A tyrosine sits among the hydrophobic side chains of a helix in this bacterial response regulator. That helix and a strand near the end of the chain form the site addressed here by a 93-residue minibinder. All structures and outcomes below are predictions from a structural model, plausible but untested by experiment.

Target: MTMEETDQLSKALVIDSNPDDRGLLEEILHEYGYQVKGVEEIHEAAPLIKAEDFSLIISEFEFPTSDKIEILDLTRHLGSKAKVVLIAPHMRVETYIKALARGAFDCIDKSLEKSALREIIGATGKSIPVRKGLRISV

Starting binder: SKKEEIIRQIISLLEEGAKKKYVPLFVDDGELYVWVFDRPPYVEGGDVIFIESDEDLEEAAEILSELSEEVLEELLEELEEFFEEIEEEEENQ

Computed backbone of the complex, before any changes:
């Protein structure tokens, strides 16, 4: 067994400023066998992403005043291979599409029922039925 | 006009794509988005406007009419390739 096999637990990082939401996401990820770390803000995530090989990052993100999504830019800059899933309450389809166009692996509406969140998070990393699209500067 | 003909071709592609898929189109912050979903996305509270009727196609045409001919030519080429790729993938499934 290699060192990577003895560390077979996938590592997940949760970035969410709300301690109740962060705690729930951590609990769900633990249930699926992830080794989990949680932080409140993206700037706290950077040293962790540099030091560790996360396979999944679930990050709260702010709607839509930014033409960039900070966590996506950060992971790209640091060369992380993690799948980045963005989470927010009451997510609209426009916001979802813009996040996908910027490289998010998926988005989750955290106002969903807990059982639905468990299913969606457990399926993260499987094939997505969503097709990619076009983004053209006008 | 040439611009009007390009717009008609784009609208025809969008109409055809929307028969089988969920095809939102919108402009936000200087970016045009055209996306395709096999089914509605799993997001709560979304206010999704898909191309479902002639009124939706008219709205799309209005958006396109504000774009330059050069941008419209680029969009047409990209959409032709995009829907061709989708059709090829479906034939191989």
């Amino acid at each position: 067994m290699t060192m990577e096999e003895t560390d077979q637990l996938s590592k997940a990082l949760v970035i969410d400023s709300n301690p109740d939401d962060r705690g729930l996401l951590e609990e769900i990820l633990h249930e699926y066998g992830y080794q989990v770390k949680g932080v409140e803000e993206i700037h706290e995530a950077a040293p962790l992403i540099k030091a560790e090989d996360f396979s999944l990052i679930i990050s709260e993100f702010e709607f839509p005043t930014s033409d960039k999504i900070e966590i996506l830019d950060l992971t790209r800059h640091l060369g992380s291979k993690a799948k980045v899933v963005l989470i927010a309450p009451h997510m609209r389809v426009e916001t979802y599409i813009k996040a996908l166009a910027r490289g998010a692996f998926d988005c989750i509406d955290k106002s969903l029922e807990k059982s639905a969140l468990r299913e969606i998070i457990g399926a993260t990393g499987k094939s997505i039925p969503v097709r990619k699209g076009l983004r053209i500067s006008v | 006009s040439k611009k009007e003909e390009i717009i008609r071709q784009i609208i025809s592609l969008l109409e055809e794509g929307a028969k089988k898929k969920y095809v939102p189109l919108f402009v936000d912050d200087g970016e045009l988005y055209v996306w395709v979903f096999d089914r509605p996305p799993y997001v709560e509270g979304g206010d999704v406007i898909f191309i479902e009727s002639d009124e939706d196609l008219e709205e799309a045409a209005e958006i396109l009419s504000e774009l330059s001919e050069e941008v419209l030519e680029e969009l047409l080429e990209e959409l032709e390739e995009f829907f061709e790729e989708i059709e090829e993938e479906e034939e191989n499934q």

In the starting model, binder residues 31 to 37 formed a strand that paired with the target's R131 to S137 stretch and laid aromatic side chains against target Y96, I97, L100 and A101. Each variant was compared with the baseline, the best design up to then. Below, residues numbered 90 or higher belong to the target, and the rest to the binder.

## P24->I/D29->S

P24->I/D29->S was a predicted gain and became the baseline. P24 had rested on target I97, and isoleucine reached V93 as well. A branched hydrophobic residue suits both that patch and the binder strand it sits in. Loop position 29 made no lasting contact before or after, so I24 is the likelier cause, though it was not tested alone.

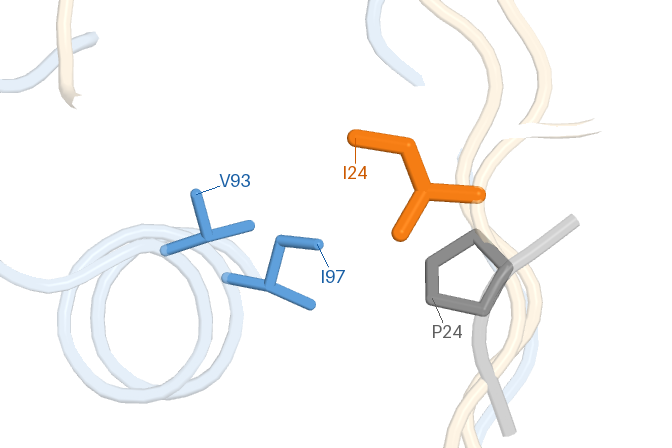
P24->I beside target V93 and I97, with the old side chain gray, the new one orange and target residues blue. In every panel, a dashed line is a polar contact in that particular model; the text counts only contacts that most of the models share.

## I24->F/W35->Y

I24->F/W35->Y was predicted to diminish binding. F24 kept the contacts with V93 and I97. On the pairing strand, Y35 held I97 and G133 and picked up V130, but lost L100, A101, K132 and L134. Tryptophan's broader ring probably bridges the target's helix and strand better.

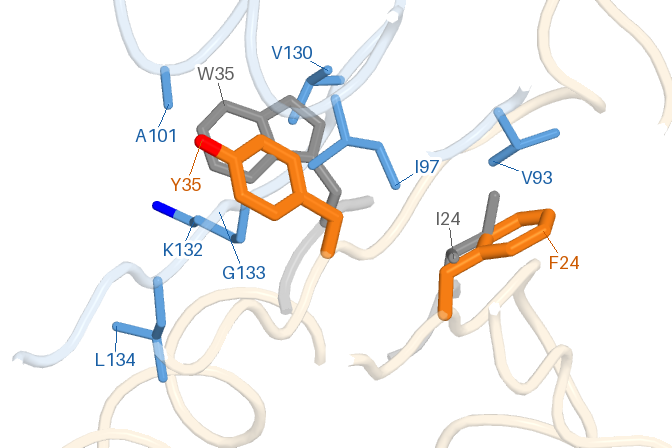
W35->Y and I24->F with target V93, I97, A101 and V130 to L134.

## Y33->D/E74->Y

Y33->D/E74->Y was a poorer predicted binder. Y33 had covered I97, K98 and R135, whereas aspartate reached only R135, forming a salt bridge. Helix position 74 touched I136 either way. The new charge pair apparently could not replace an aromatic ring against the target helix.

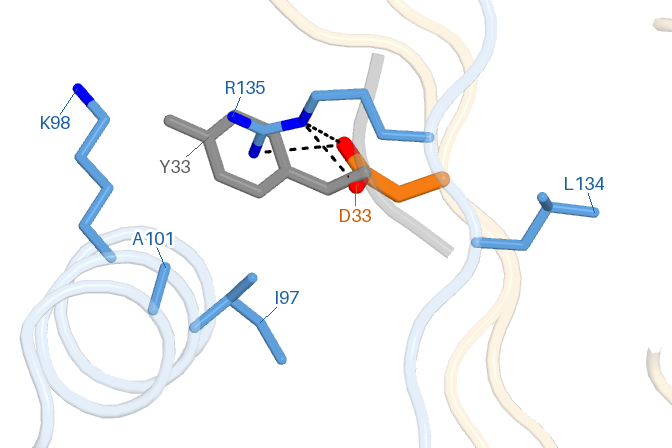
Y33->D with target I97, K98, A101, L134 and R135.

## D38->S/E85->Q

D38->S/E85->Q came out as a predicted loss. In the loop after the pairing strand, serine still hydrogen-bonded to the backbone of V130, though it no longer packed against that residue. On the binder helix, uncharged Q85 gave up the salt bridge to K132, a plausible cost.

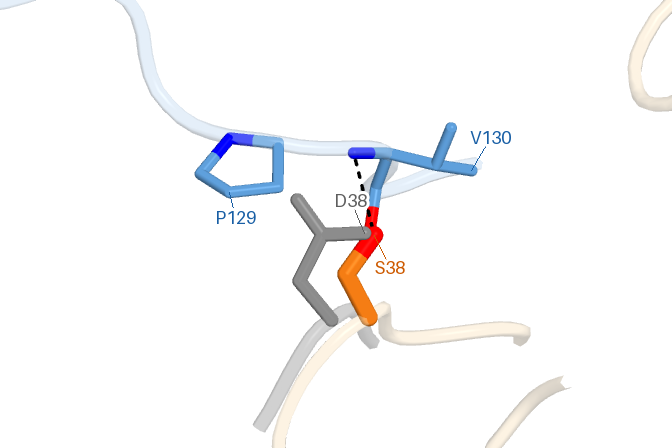
D38->S beside target P129 and V130.

## F26->L/E89->D

F26->L/E89->D was predicted to destabilize the complex. Leucine still met E94 and I97 from the binder's first strand, and D89 retained the salt bridge to K132. Nearby, I24 and F50 slipped off V93. The smaller side chains may have shifted the fit, but their own contacts do not explain the result.

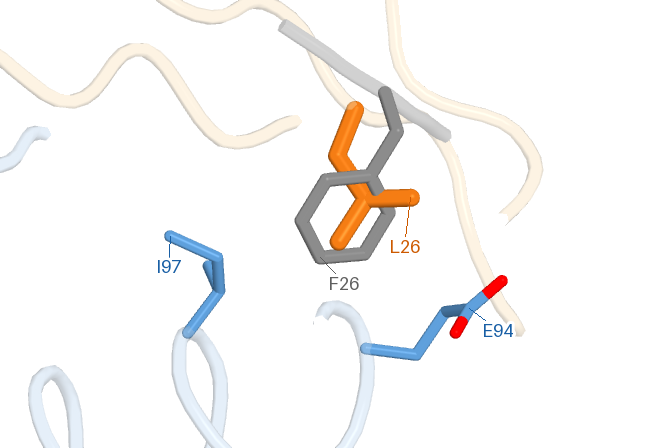
F26->L against target E94 and I97.

## F50->Y/F82->L

F50->Y/F82->L was predicted to boost binding, and both mutations were carried forward. Loop residue 50 drew back from V93, while L82 lay against K132 and G133 as phenylalanine had. Binder V34 and L75 gained packing on L134, and E78 lost it. A smaller residue at 82 may let the binder helix settle closer to the target strand, although neither mutation was isolated.

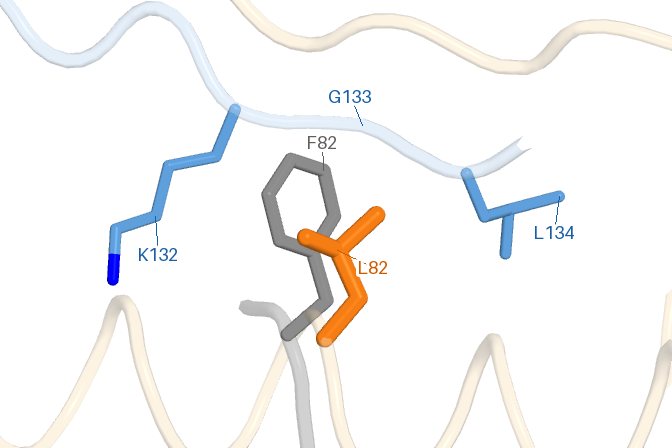
F82->L next to target K132, G133 and L134.

## F37->M/G45->L

With F37->M/G45->L, the predicted loss was large. F37, at the end of the pairing strand, had contacted Y96, I97, L100 and R131, and methionine kept only Y96 and R131. L45 merely grazed R92 and V93. A flexible chain may fill this hydrophobic spot poorly, but replacing the loop glycine could also have contributed.

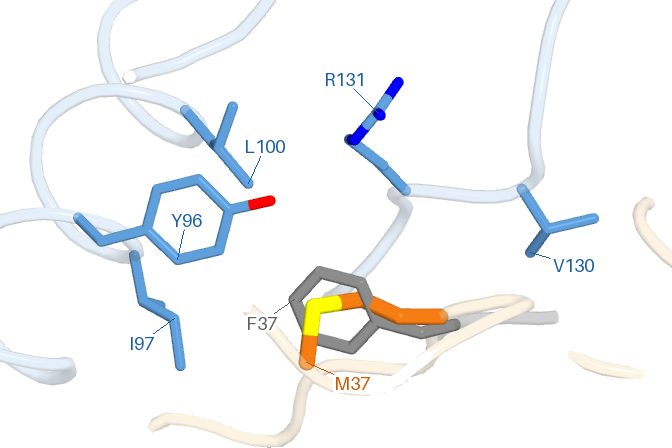
F37->M among target Y96, I97, L100, V130 and R131.

## W35->M/V36->D

W35->M/V36->D was predicted to be strongly deleterious. The model could no longer place the binder reliably, so there were no new contacts to read. W35 had spanned the target's helix and strand, and V36 had bonded backbone to backbone with K132. Removing the large ring and adding aspartate, a poor strand former, may have undermined both packing and pairing.

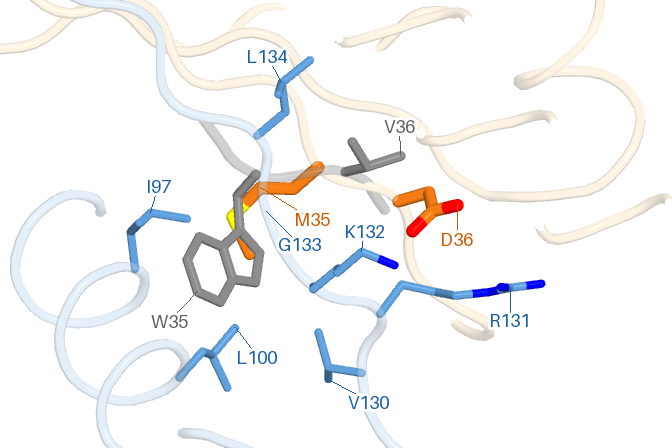
W35->M and V36->D with target I97, L100 and V130 to L134.

## K21->R/Y33->H

K21->R/Y33->H was predicted to diminish binding. Loop position 21 only brushed V130 in either form. Histidine kept R135 but lost tyrosine's packing on I97, K98 and A101 and its hydrogen bond to R102. As with aspartate, a shorter, more polar residue at 33 seemed unable to reach the target helix.

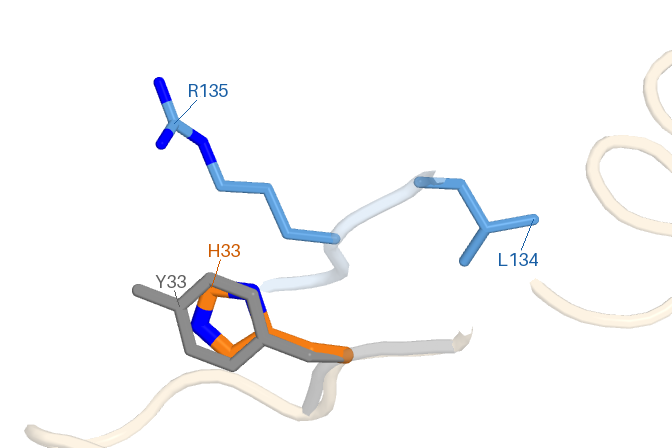
Y33->H near target L134 and R135, with the old binder laid onto the new pose.

## F37->L/V43->D

F37->L/V43->D was predicted to be neutral, and the baseline stayed. Like methionine, L37 kept Y96 and R131 but lost I97 and L100, so those missing contacts alone cannot explain the earlier large loss. In the loop, D43 traded packing on M91, V93 and Y96 for a backbone hydrogen bond to V93, which may have compensated.

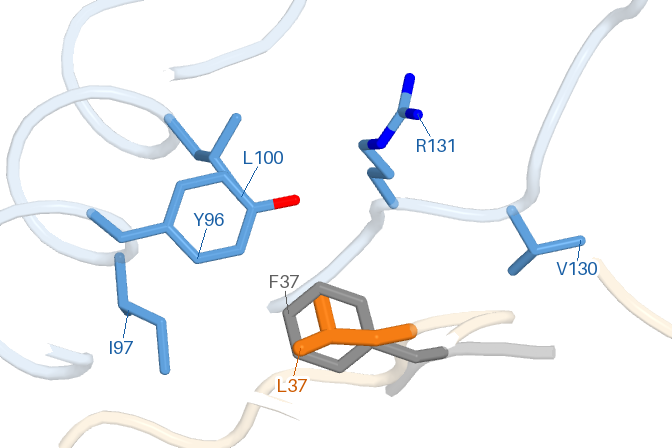
F37->L with target Y96, I97, L100, V130 and R131.

## G30->V/G45->W

G30->V/G45->W left predicted binding essentially unchanged and was not kept. V30 preserved the backbone hydrogen bond to V138, an interaction that needs no particular side chain. W45 added packing on V93 without evident benefit, suggesting that this loop has room for bulk.

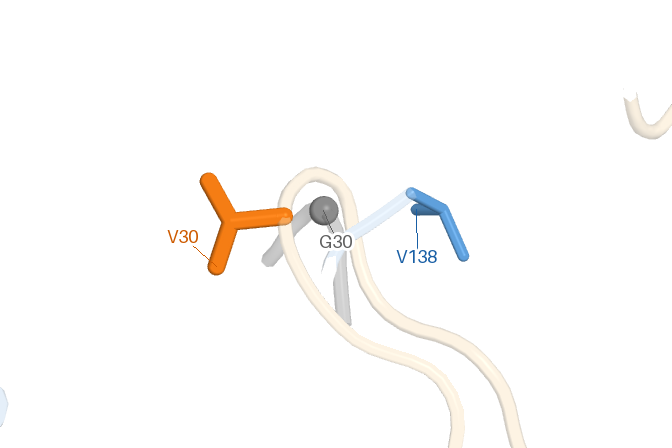
G30->V beside target V138.

## F37->W/L75->A

F37->W/L75->A was a predicted loss. Tryptophan touched the same target residues as phenylalanine. On the binder helix, alanine scarcely reached L134 and I136, which leucine had covered. Underfilling that hydrophobic patch is a likely reason, though crowding by W37 cannot be excluded.

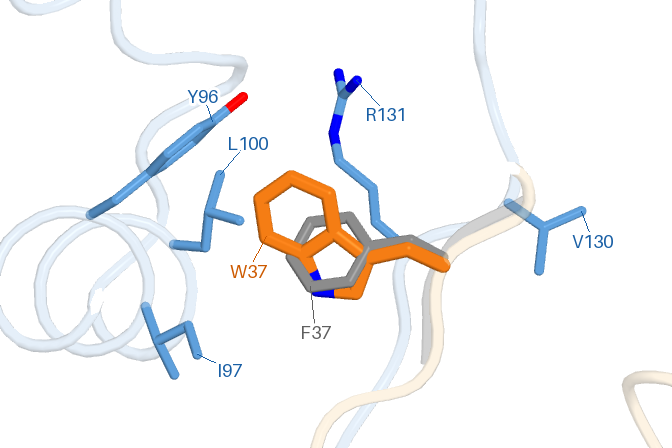
F37->W among target Y96, I97, L100, V130 and R131.

## G30->H/L32->M

G30->H/L32->M made little difference to predicted binding and was set aside. H30 and M32 maintained the backbone hydrogen bonds to V138 and I136, respectively. This end of the pairing appears to rely on the main chain, which would explain its tolerance.

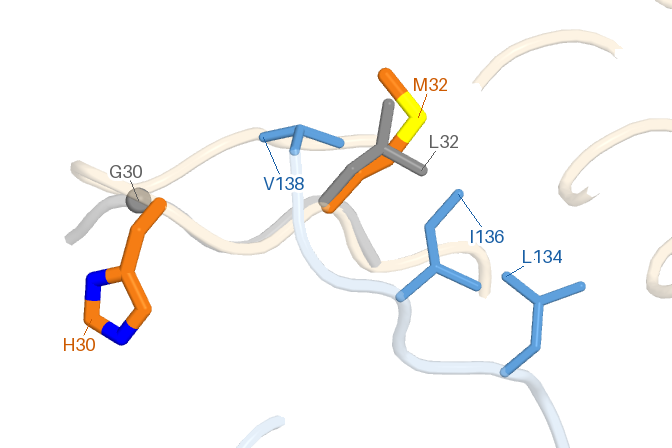
L32->M and G30->H along target L134, I136 and V138.

## R39->E/L75->V

R39->E/L75->V was predicted to be beneficial and became the new baseline. Loop residue R39 had only skimmed P129, and glutamate made no persistent contact. V75 kept I136 and released L134, while binder E78 moved onto L134 and V71 onto V138. Unlike alanine, valine may be big enough to hold the patch while letting its neighbors settle. The charge reversal near a basic stretch of the target could also have helped.

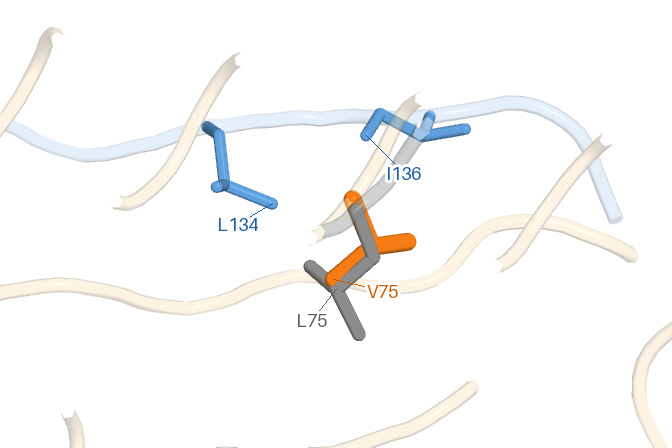
L75->V beside target L134 and I136.

## K2->R/D38->S

K2->R/D38->S was predicted to be neutral and was not adopted. Position 2, in the first helix, stayed clear of the target. S38 reproduced aspartate's hydrogen bonds and packing with V130. This points to E85->Q as the cause of the earlier loss with serine, although the baseline had since changed.

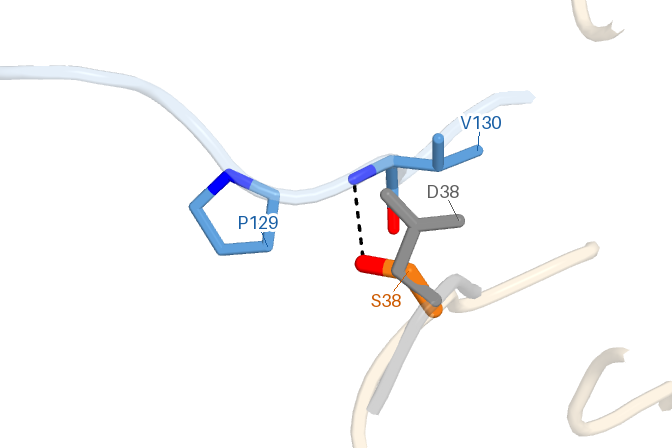
D38->S with target P129 and V130.

## I24->V/F37->R

I24->V/F37->R was a far poorer predicted binder, and no dependable bound structure emerged. Valine shortened the side chain that had met V93 and I97. Arginine put a positive charge where F37 had lain among Y96, I97, L100 and the like-charged R131. That mismatch is the likelier cause, but the pair was only tested together.

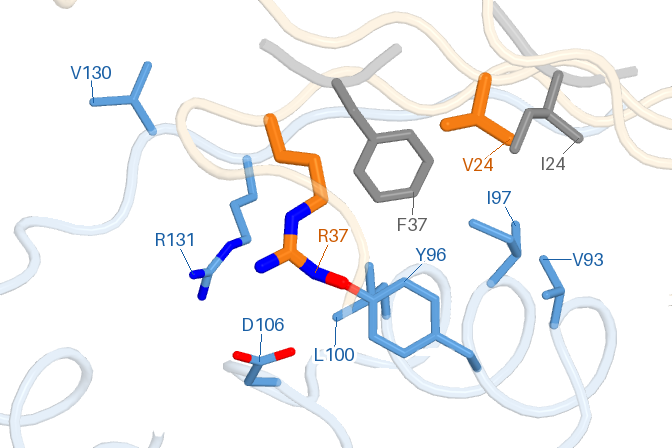
F37->R and I24->V with target V93, Y96, I97, L100, D106, V130 and R131.

## The resulting design

The best design was the R39->E/L75->V variant, which also carried P24->I/D29->S and F50->Y/F82->L. It was a much better predicted binder than the start, with a confidently modelled interface.

Final binder: SKKEEIIRQIISLLEEGAKKKYVILFVDSGELYVWVFDEPPYVEGGDVIYIESDEDLEEAAEILSELSEEVLEEVLEELEELFEEIEEEEENQ

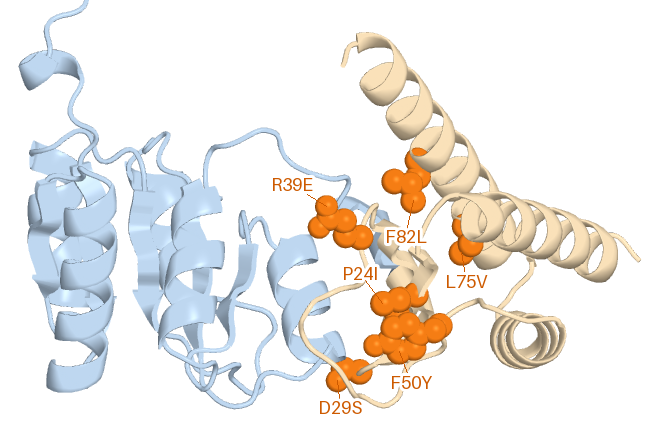
The final complex, with the target pale blue, the binder pale orange and side chains that differ from the start as orange spheres.

## What the target wants

The predictions favor a binder strand that pairs with the target's V130 to V138 stretch and presents aromatic rings to its helix. Y33 and W35 appear central, covering I97 and A101 and reaching toward R102 and L100, respectively. Position 37 favors a hydrophobic side chain beside Y96, with phenylalanine retained and leucine tolerated in one pairing. I24 and F26 extend the cover over V93, E94 and I97.

On the binder helix, the models favor moderate aliphatic residues, with V75 against I136 and L82 against K132 and G133. Acidic residues complement the target's lysines, with E85 and E89 at K132 and D28 at K98. Positions 30, 32 and 38 act largely through backbone contacts and accepted substitutions.

Since mutations came in pairs, the warnings are inferences. The predictions argue against smaller residues at 33 or 35, aspartate at 36, arginine or perhaps methionine at 37, alanine at 75 and removing the charge at 85.